User: The target is the ribonuclease P protein component from Candidatus Staskawiczbacteria.

Target sequence: MLPKINRLTKKKDFDAVFKRGETIKNDFLVCKSMGNHLPEGRFGFIVSKKVSSKATQRNKIKRRLRDAAFYELKNLKKPADVVIIALPQINKKEFLEIQAAIAKFFKKI

Starting nanobody: EVQLVESGGGLVQTGGSLRLSCTASGSISGFFTLGWYRQVPGTQYELVAGISSGGSTYYEDSVKGRFTISRDNAKNTLYLQMNSLKPEDTGMYYCAGYKRGRIFGSWGQGTQVTVSS

Computed backbone of the complex, before any changes:
Amino acid sequence: MLPKINRLTKKKDFDAVFKRGETIKNDFLVCKSMGNHLPEGRFGFIVSKKVSSKATQRNKIKRRLRDAAFYELKNLKKPADVVIIALPQINKKEFLEIQAAIAKFFKKI
Amino acid sequence: EVQLVESGGGLVQTGGSLRLSCTASGSISGFFTLGWYRQVPGTQYELVAGISSGGSTYYEDSVKGRFTISRDNAKNTLYLQMNSLKPEDTGMYYCAGYKRGRIFGSWGQGTQVTVSS
Repeated sequence: MLPKINRLTKKKDFDAVFKRGETIKNDFLVCKSMGNHLPEGRFGFIVSKKVSSKATQRNKIKRRLRDAAFYELKNLKKPADVVIIALPQINKKEFLEIQAAIAKFFKKI
Repeated sequence: EVQLVESGGGLVQTGGSLRLSCTASGSISGFFTLGWYRQVPGTQYELVAGISSGGSTYYEDSVKGRFTISRDNAKNTLYLQMNSLKPEDTGMYYCAGYKRGRIFGSWGQGTQVTVSS
């Protein structure tokens, strides 16, 4: 489970990443990131109704994203604020594909 | 708590082969993913290869076609067959796994692979 210190929670911090963050993407994820002045990376996850109309499915996807980010946390070169946004194609992906995509994104941040 | 122990590293010449083993103290059949990481001194850990519970695999671009990940659930062992080794493959290799929100792996012992020119 992703620790609380690694969770991006404040609206202003999300807004900053959206406005000024760098963007990396593939066919099922968008990753927006910006450096922070903290000892740890912080992560936010967005799964909209465009991905699934079912709240249970959206929560399942969000949990997979959190778990993958935590699993790959040591690959993050520098502490950063990161927002990961699911795209509809994520419904066709298994956990290993999500894990590998996040690992590649973390190498580029 | 499942413990993962790496073995099979060694010194080998460029073009050579090694087979790494990752032996678990318990069942690996319930892991969502198992993987091999490597660390070259002065760098971050790199996910080299992964395998899912369903048998799907992932390989880092630099090792595709040369490395093969596999597992034997009956023996609770994960393998990495490394062929056509290059000096760039030199590093400490670790196995790790993910099961229901928990990450397994020591990140301490590892197994050293040294590829000489």

Advisor: All structures and effects on binding described here come from a prediction model, with none measured in a laboratory.

User: Numbering each chain sequentially, what does I51E do in the nanobody?

Advisor: Predicted affinity decreases. I51, in CDR2, only grazes target L96, and the variant has no reliable pose. Isoleucine here usually faces the nanobody's core, so a charge may unsettle the loop.

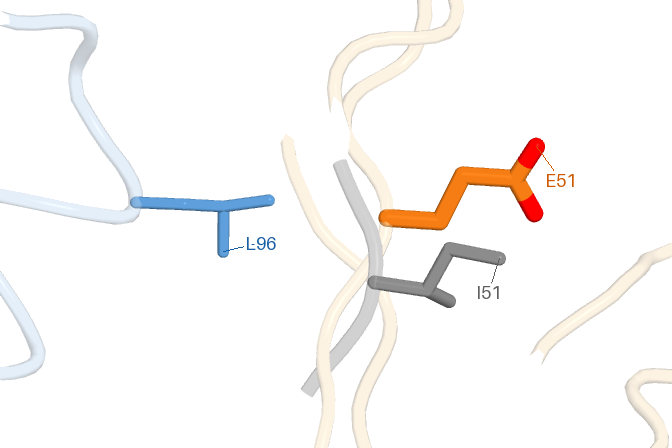
I51E near target L96, with the old side chain gray, the new one orange and target residues blue. Here and below, any dashes link polar atoms that lie close in one sampled model; the discussion ignores those that don't recur across predictions.

User: What about G97V in CDR3?

Advisor: It brings a large decrease in predicted affinity. G97 lies lightly against target Y71, and the model cannot place the valine variant with confidence. There may be little room for a side chain here.

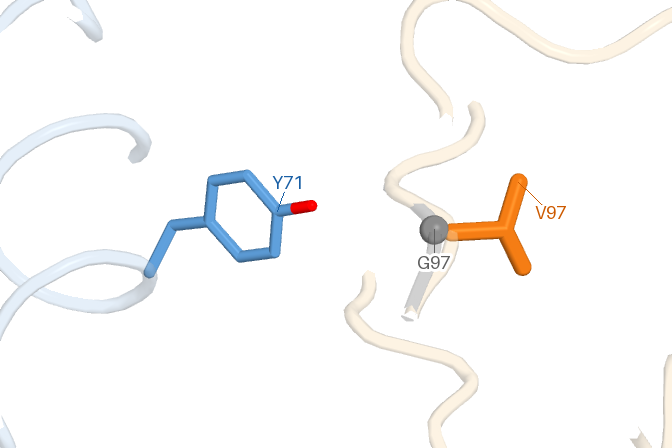
G97V laid onto the earlier design's pose, beside target Y71.

User: And S52T in CDR2?

Advisor: Predicted affinity decreases, so the starting design remains the current lead. S52 hydrogen-bonds to target E94 and rests against L96. Threonine keeps the hydroxyl, but its extra methyl might disturb that arrangement; no dependable pose emerges to check this.

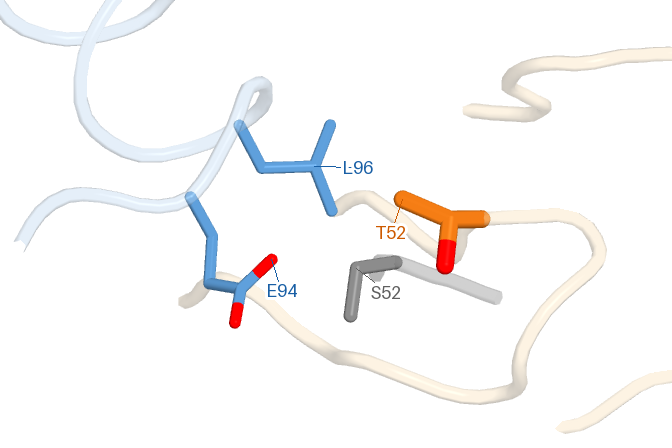
S52T with target E94 and L96.

User: What happens with G97L/G101Y/I103Y in CDR3?

Advisor: Predicted affinity decreases sharply. Originally, G97 brushes target Y71, G101 makes a backbone hydrogen bond with M1, and I103 leans on F70 and Y71. The variant's placement is uncertain. Crowding at 97 would fit the valine result, but any of these larger residues could contribute.

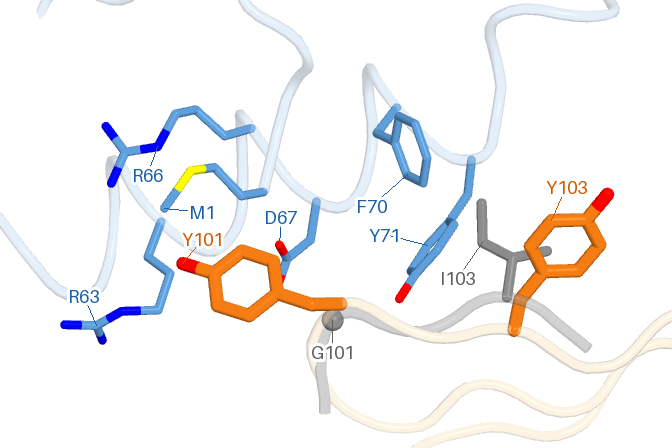
G101Y/I103Y with target M1, R63, R66, D67, F70 and Y71.

User: How does F32Y in CDR1 fare?

Advisor: Predicted affinity is essentially unchanged. Neither ring holds a steady contact with the target, so the added hydroxyl appears to have nothing to offer. F32 stays.

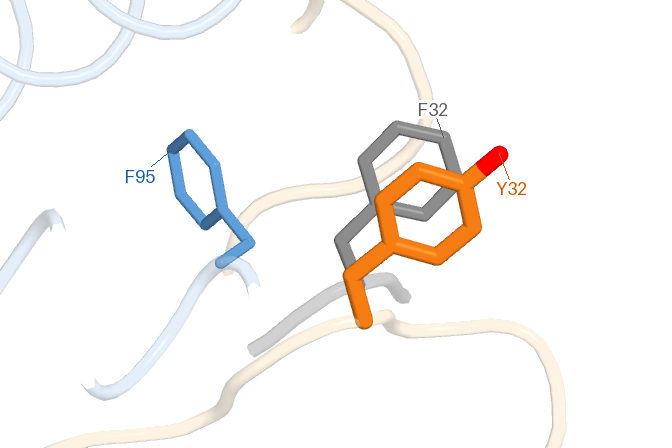
F32Y near target F95.

User: What does I103P do?

Advisor: Predicted affinity increases greatly, making this the current lead. Isoleucine touches target F70 and Y71, whereas proline keeps only F70.

Elsewhere, binder F32 now meets target F95, Q44 reaches K107, and Y45 gains a backbone hydrogen bond to N75. Binder Y58 leaves target K104, and the hydrogen bonds from A96 to Y71 and from Y98 to D67 disappear. Proline restricts the backbone, so it may reshape CDR3 and shift how the whole nanobody sits.

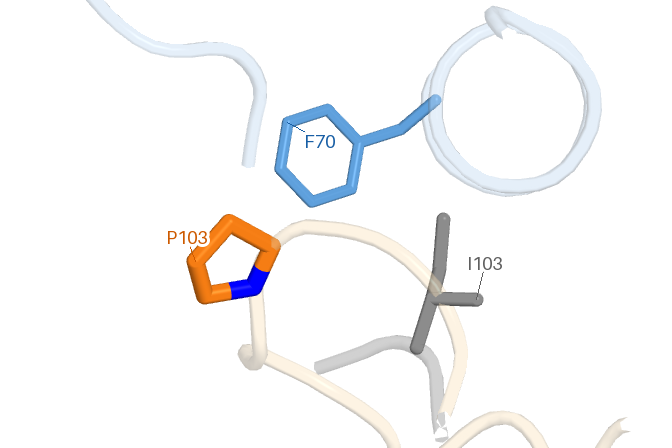
I103P at target F70, with the old binder laid onto the new pose.

User: What comes of T33V/Y98F?

Advisor: The pair increases predicted affinity and becomes the current lead. In CDR1, valine retains threonine's contacts with target F95 and L96 but gives up its hydrogen bond to Q99. In CDR3, phenylalanine stays against target Y71, without tyrosine's hydrogen bond to that residue's backbone.

Each substitution removes a hydroxyl, which may suit this hydrophobic patch, since burying a polar group means stripping away its water. Their separate contributions are unknown.

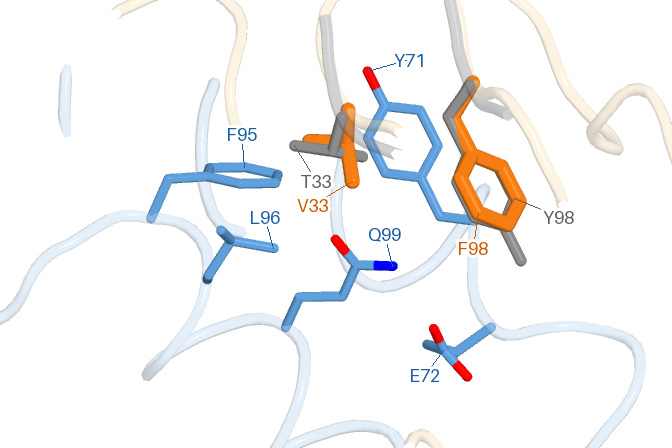
T33V/Y98F with target Y71, E72, F95, L96 and Q99.

User: And S52Y/T57Y/G101F?

Advisor: A steep decrease in predicted affinity follows. In the current lead, S52 and T57 of CDR2 only skim target L96, while G101 skims D67 and Y71. With the aromatic rings added, no trustworthy pose is found. Light contact need not mean spare room, though the cause cannot be assigned to one position.

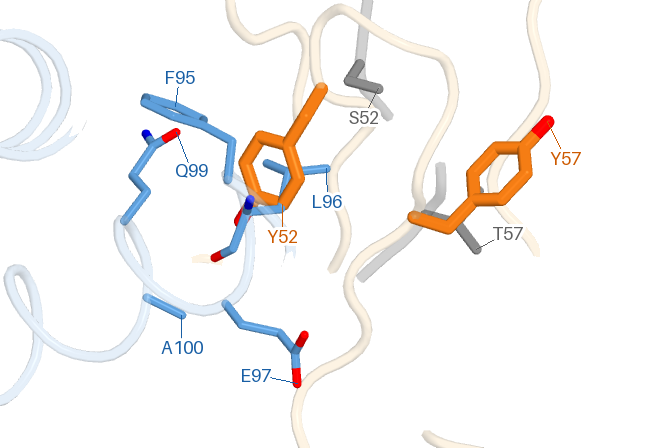
S52Y/T57Y laid onto the earlier design's pose, with target F95, L96, E97, Q99 and A100.

User: What about G50S/R102Y/P103Q?

Advisor: Predicted affinity holds about level, and the substitutions are not kept. R102 only brushes target F70 and Y71, whereas tyrosine lies against M1, L2, R66, D67 and F70 and hydrogen-bonds to the M1 backbone. Glutamine at 103 loosens proline's contact with F70.

In CDR2, serine at 50 adds a faint touch of target Q99 to glycine's faint touch of L96, and binder S52 settles against L96. Gains at 102 may be offset at 103, but this round cannot separate them.

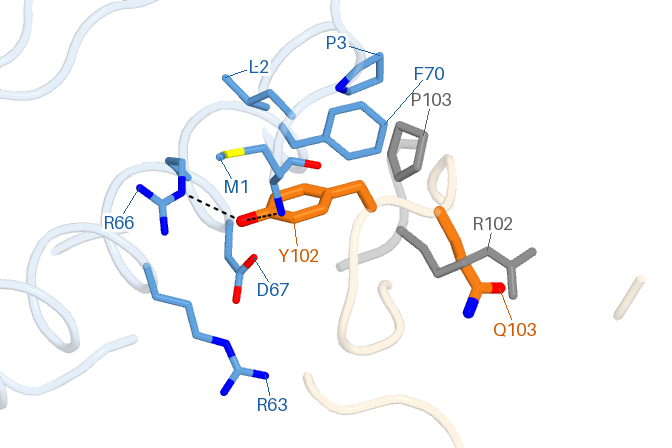
R102Y/P103Q with target M1, L2, P3, R63, R66, D67 and F70.

User: How does V33P/F98Y compare with the current lead?

Advisor: Predicted affinity decreases markedly. V33 sits against target F95 and L96, and F98 against Y71; the variant cannot be placed reliably. Tyrosine at 98 is compatible with earlier leads, so suspicion falls on proline, which removes a backbone NH and may distort the strand. Neither is isolated here.

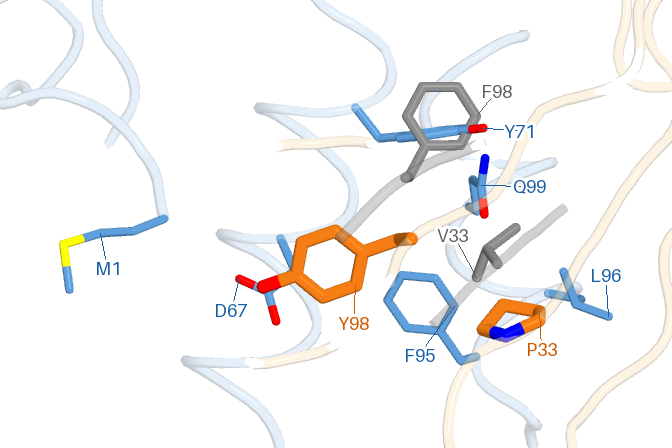
V33P/F98Y with target M1, D67, Y71, F95, L96 and Q99.

User: What does G50F/T57E/F98G do?

Advisor: The decrease in predicted affinity is large. G50 and T57 make only glancing contact with target L96, F98 rests on Y71, and the variant has no clear pose. Added bulk at 50, a negative charge near target E97 and the missing ring at 98 are all plausible causes.

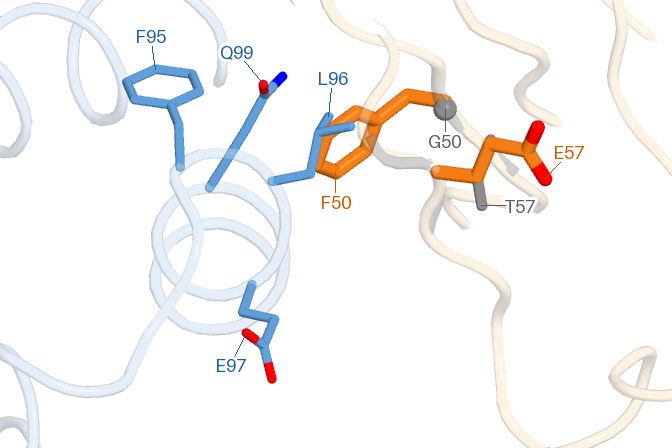
G50F/T57E laid onto the earlier design's pose, with target F95, L96, E97 and Q99.

User: And F104G in CDR3?

Advisor: Predicted affinity hardly moves, so the current lead stands. Phenylalanine contacts target L73, while glycine merely grazes F70. The ring appears dispensable.

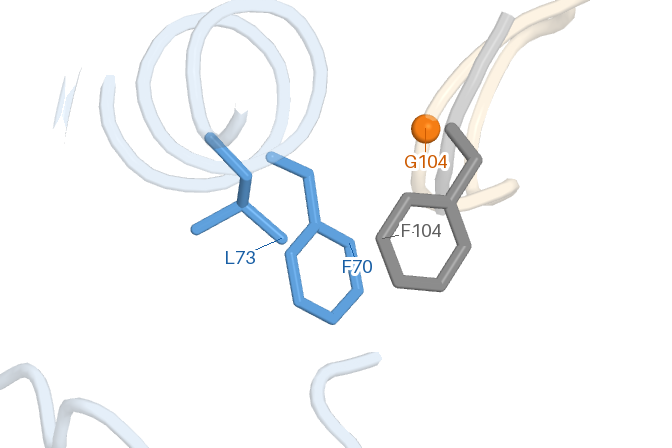
F104G with target F70 and L73.

User: What happens with S52T/P103I/F104G?

Advisor: Predicted affinity increases, and this becomes the current lead. T52 presses against target L96, which serine only skims. I103 adds target P3 to proline's contact with F70. G104 trades the ring's contact with L73 for a backbone-to-backbone hydrogen bond with F70. Binder V33 also reaches target Y71, and the backbones of R100 and G101 hydrogen-bond to Y71 and D67, respectively.

Context seems to matter. S52T decreases predicted affinity in the starting design, where serine bonds to target E94, but that bond is already absent before this round. Glycine's flexibility may let CDR3 lie closer with isoleucine restored, although no single substitution can take the credit.

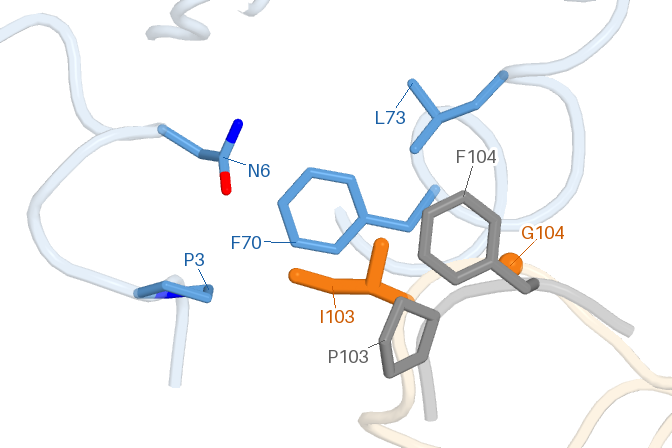
P103I/F104G with target P3, N6, F70 and L73.

User: How about Y58F/I103V?

Advisor: There is no appreciable change in predicted affinity, and the pair is not carried forward. Either ring at 58, in CDR2, covers target L96 and A100, and valine at 103 keeps P3 and F70, though binder L47 loses touch with A100. Hydrophobic contact seems to matter more here than the hydroxyl or the extra carbon.

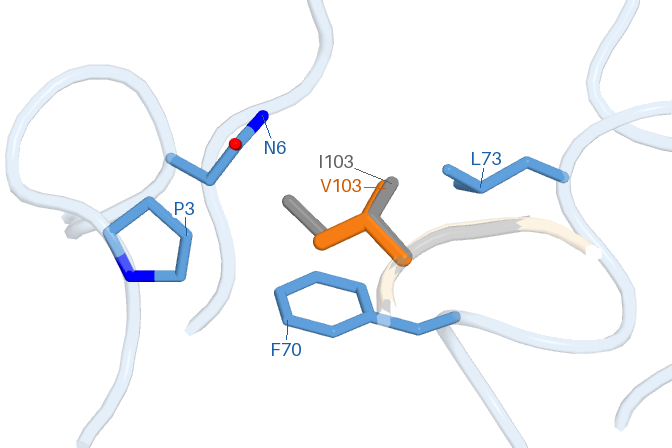
I103V with target P3, N6, F70 and L73.

User: What does R100P in CDR3 do?

Advisor: Predicted affinity decreases by a wide margin. The R100 backbone hydrogen-bonds to target Y71, whereas proline only brushes D67 and Y71, and binder F32 loses its Y71 contact too. Proline cannot donate a backbone hydrogen bond and restricts the loop's shape, either of which could explain the loss.

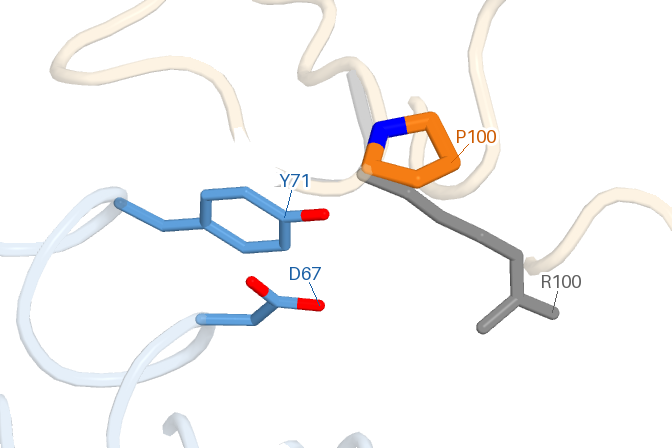
R100P with target D67 and Y71.

User: And F98M?

Advisor: This causes a large decrease in predicted affinity. F98 lies against target Y71, and the methionine variant yields no convincing pose. Methionine is hydrophobic but flexible, which suggests that this spot needs a flat, rigid ring.

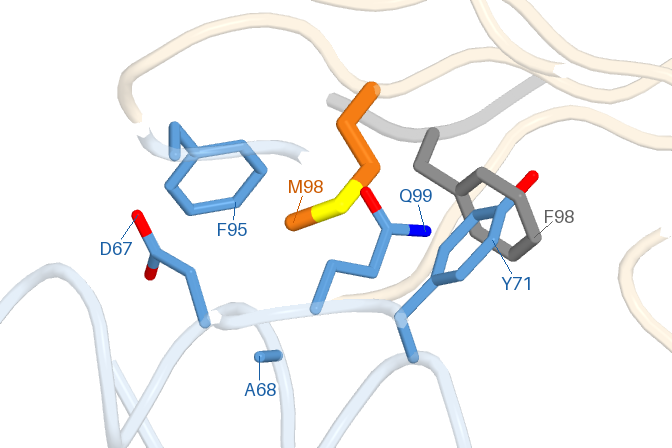
F98M with target D67, A68, Y71, F95 and Q99.

User: Which design is best overall?

Advisor: The one from the S52T/P103I/F104G round, which differs from the start by T33V/S52T/Y98F/F104G. Its predicted affinity is far higher than the starting design's, and its interface is modelled with confidence.

Final nanobody: EVQLVESGGGLVQTGGSLRLSCTASGSISGFFVLGWYRQVPGTQYELVAGITSGGSTYYEDSVKGRFTISRDNAKNTLYLQMNSLKPEDTGMYYCAGFKRGRIGGSWGQGTQVTVSS

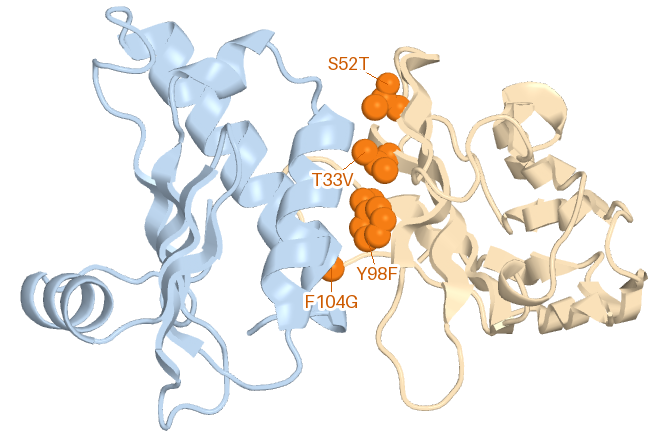
The whole final complex, with the target pale blue, the binder pale orange and side chains that differ from the start as orange spheres.

User: What does this target want from a binder?

Advisor: The predictions favor hydrophobic cover for target F70, Y71, F95 and L96. That means an aromatic ring at binder 98 against Y71, F32 and a compact V33 across Y71 and F95, and V33, T52 and a ring at 58 around L96. Isoleucine or valine at 103 suits target P3 and F70.

The favored CDR3 also bonds through its backbone: K99 and R100 to target Y71, G101 to D67, and G104 to F70. The framework extends the interface, with Y37 hydrogen-bonding to target E72 and Q99, Q44 and Y45 to N75, Y45 and W107 lying against K74, and L47 against A100.

The predictions argue against replacing glycine at 97 with bulkier residues, a charge at 51, proline at 100 and losing the ring at 98. Proline at 33 and large rings at 50, 52, 57 or 101 also look unfavorable, though they appear only in combinations.